Engineer: The target is a Rieske domain-containing protein from Sphingobacteriaceae, possibly just one domain of it: MKKLIFSLFAIFCFINLSCSKDDIDRVPDVPVNYSASLSFQLPKLNQTGGVEVVNNASVGVAGLVLYNSGNGILAYDRCSTVNPIQRNPVFQINQTPLVEDKVSGAYFNLSDGSASKAPATRPLKQYSVSINGDLLTVIN

The starting design is a 64-residue minibinder: DDEDEEIMRILVRLIKIVQRLIAKASGGLKRRYKRLFNFLLSLFAYYHERYERRRRRRRRRQNQ

Computed backbone of the complex, before any changes:
Amino acid sequence: MKKLIFSLFAIFCFINLSCSKDDIDRVPDVPVNYSASLSFQLPKLNQTGGVEVVNNASVGVAGLVLYNSGNGILAYDRCSTVNPIQRNPVFQINQTPLVEDKVSGAYFNLSDGSASKAPATRPLKQYSVSINGDLLTVIN
Amino acid sequence: DDEDEEIMRILVRLIKIVQRLIAKASGGLKRRYKRLFNFLLSLFAYYHERYERRRRRRRRRQNQ
């Protein structure tokens, strides 16, 4: 009886420690405070379907991908959700709202962030966007 | 392949047109255009993946 209770307690402790594995399997939640001029720094976002990339790994986890959906500007972390510990960035495929993780071959759709080709199953991590005049701000 | 590149170019043009239609539409019409948009994207993804596979095969032959 004592050995069984000890074994169950040890298993319970291992199960509780597995929360860190969920963090490894997900794009981590980091502070984001990025600001840019729509007219000077992000001119493609002035057109429906426009895509801008913030190629700066210090912003978010792996930079940002910004998209004009026609109903507003959406902001995503550029980090692929496939093996996010590797911080592989996504790349726009031609002039489409599809982006590709070139390491895994996964695709994502910027219109809603959804995974659109295996091995991706989780959407891109999305951030809040505010616009005040010419100033776009991305906050997490 | 030139045919796949031309199909992809046509699909990009169609996708851009449908994006503008989504921006102007409301209600059920907007939902229909979003379905068309996602269908065109899936076609583009198919041809893009096919194009990239052929490009990788050509590179391997050049490196041998």
């Amino acid at each position: 009886m004592k050995k069984l209770i000890f074994s169950l307690f040890a298993i319970f402790c291992f199960i509780n420690l597995s929360c860190s594995k969920d963090d490894i399997d997900r794009v981590p939640d980091v502070p984001v405070n990025y600001s840019a001029s729509l007219s000077f720094q992000l001119p493609k976002l002035n057109q429906t379907g426009g895509v801008e990339v913030v190629n700066n790994a210090s912003v978010g986890v792996a930079g940002l991908v910004l998209y004009n959906s026609g109903n507003g500007i959406l902001a995503y972390d550029r980090c692929s959700t496939v093996n996010p510990i590797q911080r592989n960035p996504v790349f726009q495929i031609n002039q489409t709202p599809l982006v590709e993780d070139k390491v895994s071959g996964a695709y994502f759709n910027l219109s809603d962030g959804s995974a659109s080709k295996a091995p991706a199953t989780r959407p891109l991590k999305q951030y809040s966007v505010s616009i005040n005049g010419d100033l776009l701000t991305v906050i997490n | 392949d030139d045919e796949d590149e031309e199909i992809m170019r046509i699909l990009v043009r169609l996708i851009k047109i449908v994006q503008r239609l989504i921006a102007k539409a409301s209600g059920g019409l907007k939902r229909r255009y979003k379905r068309l948009f996602n269908f065109l994207l899936s076609l583009f993804a198919y041809y893009h993946e096919r194009y990239e596979r052929r490009r990788r095969r050509r590179r391997r032959r050049q490196n041998q």

Where does it sit?

Analyst: Two binder helices meet a patch of target strands and loops. The first hydrogen-bonds to target Gln95 and Tyr67. The second covers target Ile93, Pro97, Leu98 and Tyr107 and forms a salt bridge with target Lys117. All structures and binding effects here are model predictions, not experimental findings.

Engineer: What do Ile15Val and Asn38Val do to the binder?

Analyst: The mutant is predicted to bind worse. On the first helix, valine grazes target Pro97 but no longer Thr96. On the second, Val38 loses asparagine's light touch on target Asn109 and Ser111. The starting design remains the current lead.

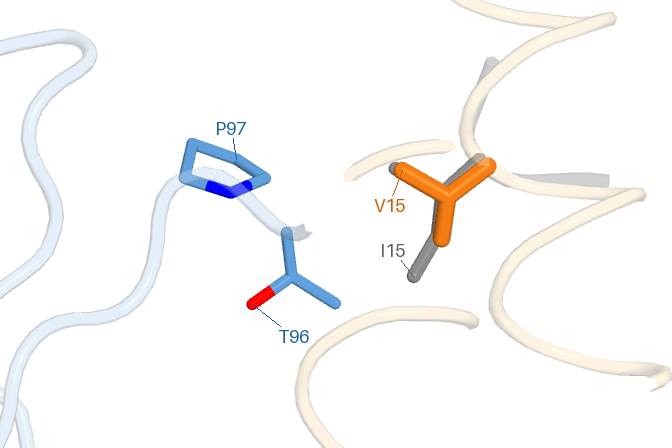
Ile15Val near target Thr96 and Pro97, with the old side chain gray, the new one orange and target residues blue. Only one of the repeated predictions is pictured each time, with dashes for its possible hydrogen bonds; the discussion ignores those that don't recur across predictions.

Engineer: And Leu41Pro with His48Phe, both on the second helix?

Analyst: They are predicted to be very harmful, leaving no reliable placement. Leucine lies against target Pro97 and Leu98, and histidine against Ile93. Proline probably disrupts the helix, so phenylalanine cannot be judged separately.

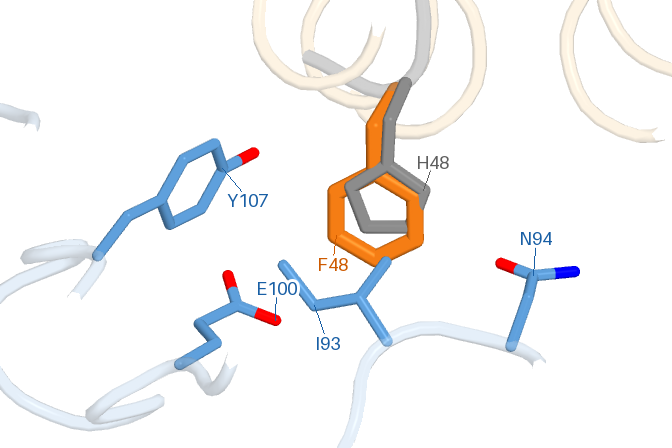
His48Phe, overlaid on the earlier pose, near target Ile93 and Tyr107.

Engineer: What about Arg9Asn and Gln19Glu?

Analyst: This pair is predicted to be helpful and becomes the current lead. Position 9 has no steady contact either way. Glu19 keeps the hydrogen bond to target Tyr67, perhaps as a stronger acceptor, though its effect is not isolated. Binder Ala23 gains contact with target Gly70, while binder Lys16 eases off Gln95.

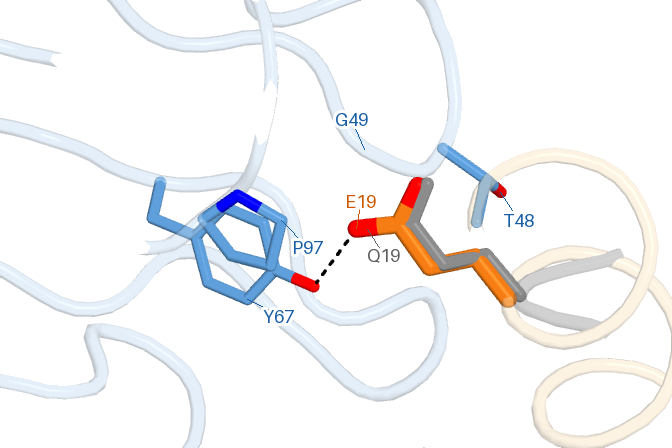
Gln19Glu near target Tyr67.

Engineer: Ile15His with Arg20Val?

Analyst: They are predicted to be harmless, with no gain, so the current lead stays. Histidine sits more fully against target Thr96 and Pro97, and valine brushes target Thr48 as arginine does. Binder Phe37 loses contact with target Ser111, possibly offsetting any benefit.

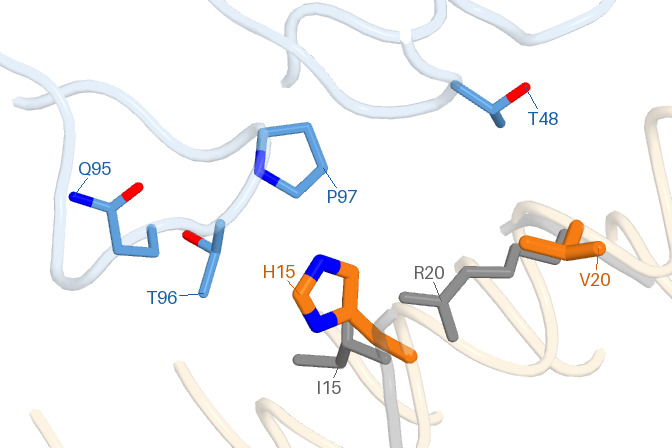
Ile15His and Arg20Val near target Thr48, Thr96 and Pro97.

Engineer: How do Ala23Glu and Phe44Tyr fare?

Analyst: Predicted binding is worse. Glu23 still meets target Gly70 and adds a hydrogen bond to Thr48. Tyr44 keeps phenylalanine's contacts with target Ile93 and Thr96 and now hydrogen-bonds to Asn94. The new bonds may not repay the cost of taking polar groups out of water.

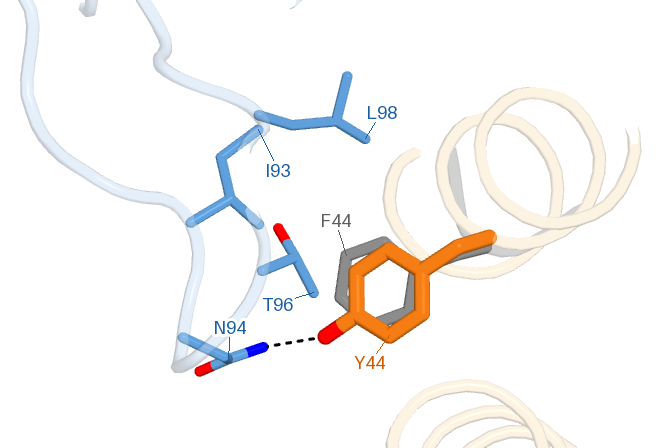
Phe44Tyr near target Ile93, Asn94 and Thr96.

Engineer: And Ala23Thr with Phe37Tyr?

Analyst: That mutant is predicted to bind much worse. Thr23 trades target Gly70 for a hydrogen bond to Thr48. Tyr37 keeps target Pro97, loses Ser111 and bonds to Tyr67, whose link to binder Glu19 disappears, suggesting competition. Binder Asn38 also loses a bond to target Asn109, although binder Lys16 gains one to the Gln95 backbone.

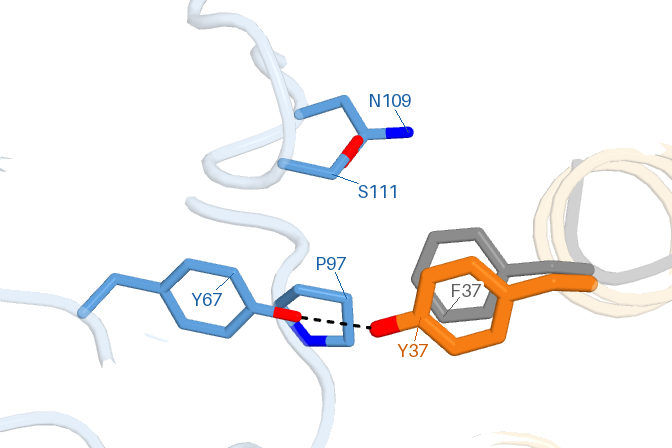
Phe37Tyr near target Tyr67, Pro97 and Ser111.

Engineer: What happens with Lys16Arg, Phe44Leu, Ala45Lys and Glu49Phe?

Analyst: The set is predicted to be very harmful, and its position is uncertain. Lys16 only skims target Gln95, but the others remove the ring over target Ile93, put a long charged chain beside Tyr107 and eliminate the Lys117 salt bridge. Any could contribute.

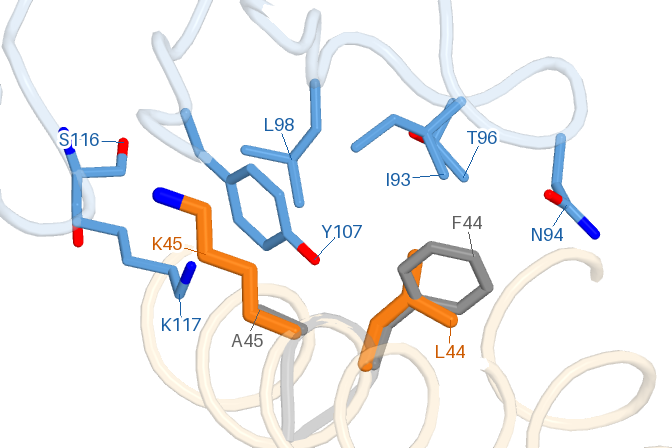
Ala45Lys and Phe44Leu, overlaid on the earlier pose, near target Ile93, Leu98 and Tyr107.

Engineer: Glu19Asp together with Phe37Tyr?

Analyst: Binding is predicted to be far worse, with no dependable arrangement. Aspartate may be too short to reach target Tyr67 as glutamate does, and tyrosine again adds a hydroxyl to the ring beside target Pro97. Both Tyr37 mutants fare badly, though each has another substitution.

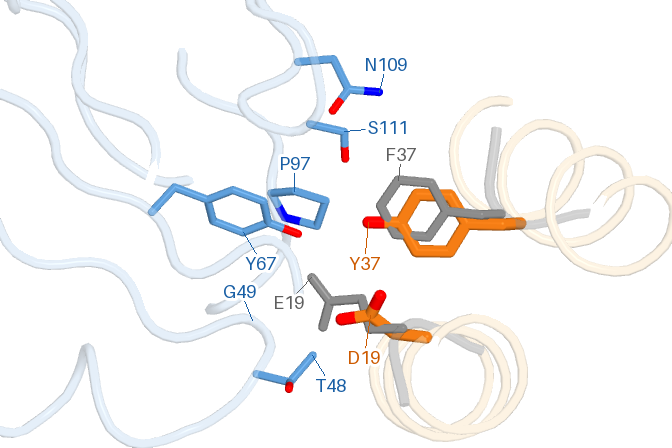
Phe37Tyr and Glu19Asp near target Tyr67 and Pro97.

Engineer: What of Arg20Asn, Leu41Asn, Ala45Ser and His48Ile?

Analyst: These are predicted to be very harmful, and the complex is poorly defined. Arg20 merely brushes target Thr48, whereas the other original residues meet target Pro97, Leu98, Tyr107 and Ile93. Polar groups at 41 and 45 plausibly suit that greasy surface poorly.

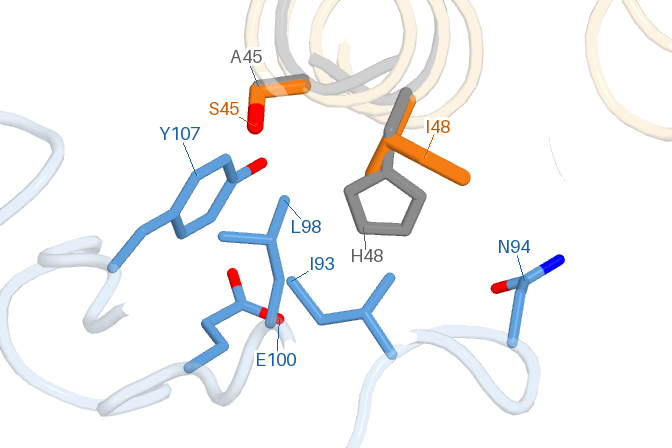
His48Ile and Ala45Ser, overlaid on the earlier pose, near target Ile93, Leu98 and Tyr107.

Engineer: And Ile15Leu with Ala45Val?

Analyst: The mutant is predicted to bind far worse, without a trustworthy fit. Ile15 grazes target Pro97 and Ala45 rests against target Tyr107. These contacts do not explain so large a loss from such mild changes.

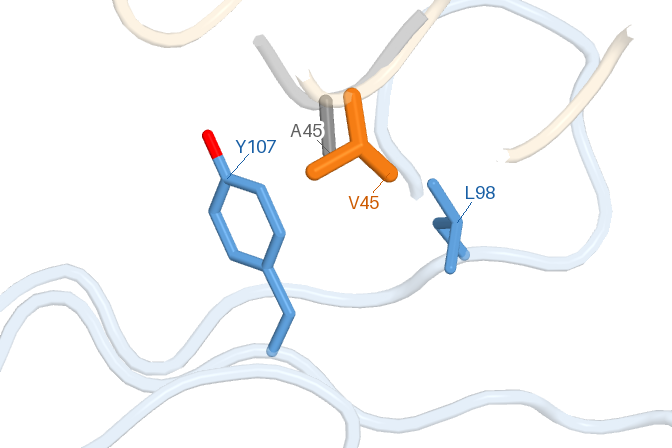
Ala45Val near target Leu98 and Tyr107.

Engineer: How about Glu19Phe, Ala23Arg, Leu41Arg and Phe44Pro?

Analyst: Together they are predicted to be severely harmful, and the binder's position is unresolved. They remove the acceptor for target Tyr67, add bulk beside Gly70, put charge against Pro97 and Leu98, and replace the ring over Ile93 with a helix breaker. No single cause can be separated.

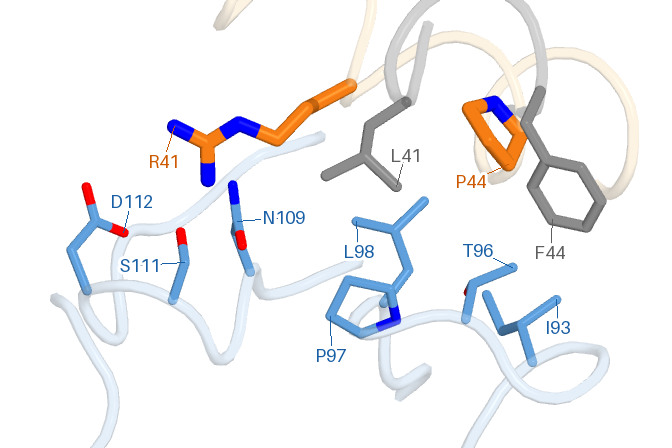
Leu41Arg and Phe44Pro, overlaid on the earlier pose, near target Ile93, Pro97 and Leu98.

Engineer: Asn38Tyr with Glu49Asp?

Analyst: This mutant is predicted to bind better and becomes the current lead. Tyr38 exchanges a hydrogen bond with target Asn109 for bonds to Ser111 and Asp112. Asp49 keeps the salt bridge to target Lys117 and now lies against Tyr107, bonding to it through the backbone. Binder Phe44 also reaches target Leu98. Either substitution may account for the gain.

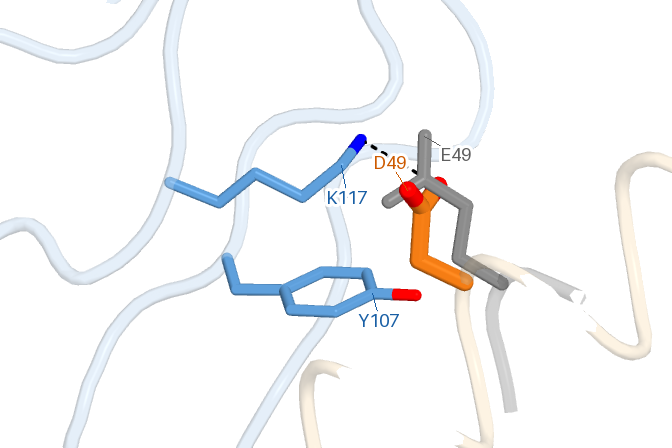
Glu49Asp near target Tyr107 and Lys117.

Engineer: What do Ala23Leu and Tyr38Phe do?

Analyst: They are predicted to be very harmful. Lacking the hydroxyl, Phe38 touches target Ser111 but loses both hydrogen bonds. Leucine only skims target Thr48 and Gly70, perhaps too bulky to settle where alanine does. Binder Lys30 also loses a bond to target Asn71.

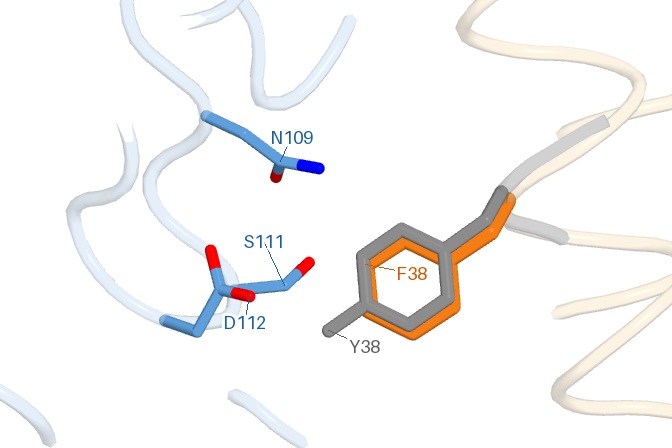
Tyr38Phe near target Ser111 and Asp112.

Engineer: And Asp2His with Arg58Ser?

Analyst: Both together are predicted to be harmless, and the current lead is unchanged. These positions, near the binder's ends, make no steady target contact before or after.

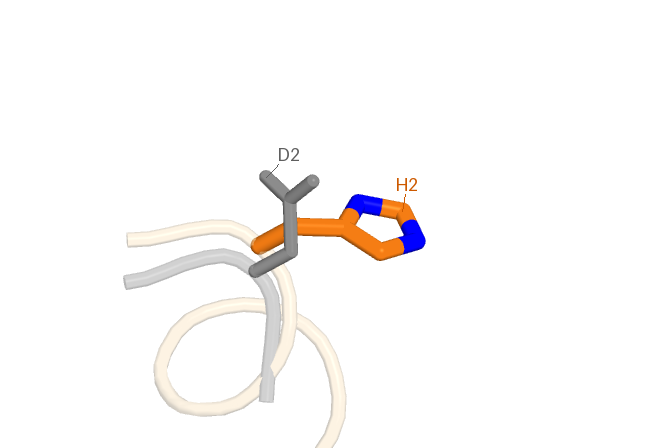
Asp2His, with no target residue close enough to draw.

Engineer: Tyr38Thr and His48Trp?

Analyst: The pair is predicted to bind worse. Threonine seems too short to reach target Ser111 and Asp112. Tryptophan covers target Ile93 and Tyr107 but gives up histidine's hydrogen bond to Tyr107.

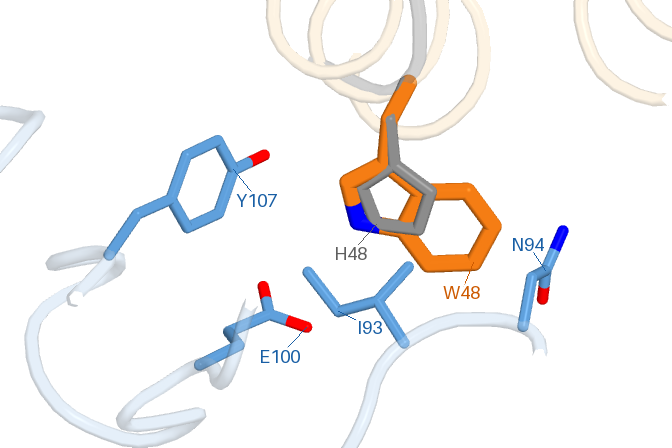
His48Trp near target Ile93 and Tyr107.

Engineer: What about Phe37Gly with Asp49Leu?

Analyst: Predicted binding is much worse. Glycine abandons target Pro97 and Ser111, while leucine still touches target Tyr107 and Lys117 but cannot form the salt bridge. Contacts shift along the first helix too, with binder Glu19 losing target Tyr67.

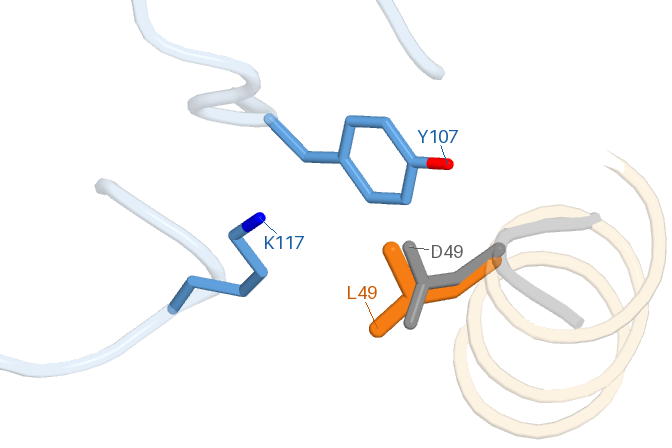
Asp49Leu near target Tyr107 and Lys117.

Engineer: And Lys30Arg, Ala45Ile, His48Tyr and Arg57Glu?

Analyst: The combination is predicted to be helpful and becomes the current lead. Ile45 extends alanine's contact with target Tyr107 to Leu98. Tyr48 lies against target Ile93 and Tyr107, and its hydrogen bond goes to Glu100 instead of Tyr107. Arg30 loses lysine's bond to target Asn71, position 57 stays clear, and binder Tyr38 drops its Ser111 bond. Fuller coverage at 45 and 48 may explain the gain, but neither is isolated, and the earlier Val45 mutant shows that added bulk is no guarantee.

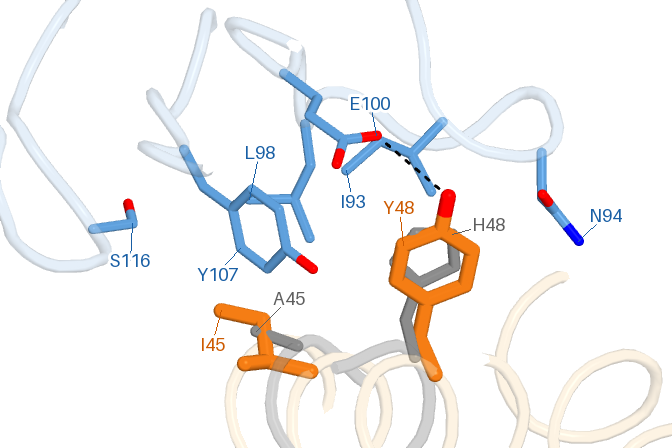
His48Tyr and Ala45Ile near target Ile93, Leu98, Glu100 and Tyr107.

Engineer: How do Arg20Glu, Arg30Asp, Tyr38Glu and Phe44Glu fare?

Analyst: They are predicted to be very harmful, leaving no credible placement. The arginines touch target Thr48 and, faintly, Asn71. Glu38 would face target Asp112 with a like charge, and Glu44 would put charge against Ile93 and Leu98, both likely penalties.

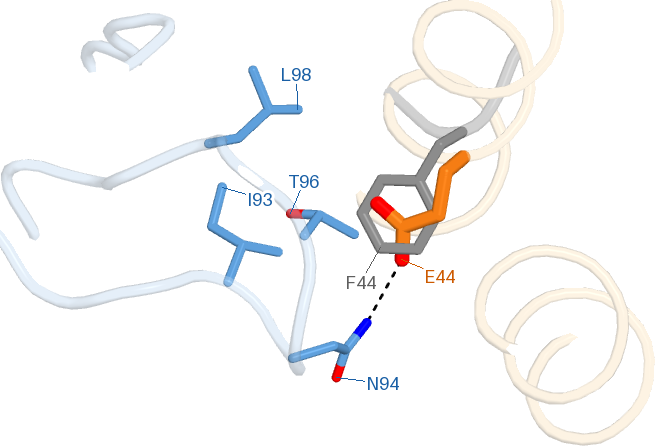
Phe44Glu near target Ile93 and Leu98.

Engineer: Which design is best overall?

Analyst: The current lead, carrying Arg9Asn, Gln19Glu, Lys30Arg, Asn38Tyr, Ala45Ile, His48Tyr, Glu49Asp and Arg57Glu. It has a confidently modelled interface and is predicted to bind far better than the starting design.

Its sequence is: DDEDEEIMNILVRLIKIVERLIAKASGGLRRRYKRLFYFLLSLFIYYYDRYERRRRERRRRQNQ

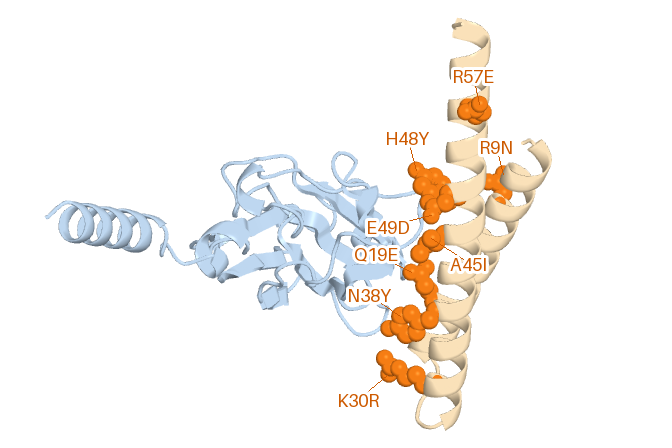
The final complex, with the target pale blue, the binder pale orange and side chains that differ from the start as orange spheres.

Engineer: So what does this target want?

Analyst: The predictions favor a hydrophobic face on the binder's second helix, with Phe37, Leu41, Phe44 and Ile45 covering target Pro97, Leu98, Ile93 and Tyr107. Around it, they favor polar partners of suitable reach: binder Glu19 for target Tyr67, Tyr38 for Asp112, Tyr48 for Glu100 and Asp49 for Lys117. A small alanine at binder position 23 suits target Gly70.

They disfavor prolines or charges in the hydrophobic face, hydroxyls on the rings at 37 and 44, larger residues at 23, and losing the tyrosine at 38 or the acid at 49. Since substitutions come in groups, each individual preference remains an inference.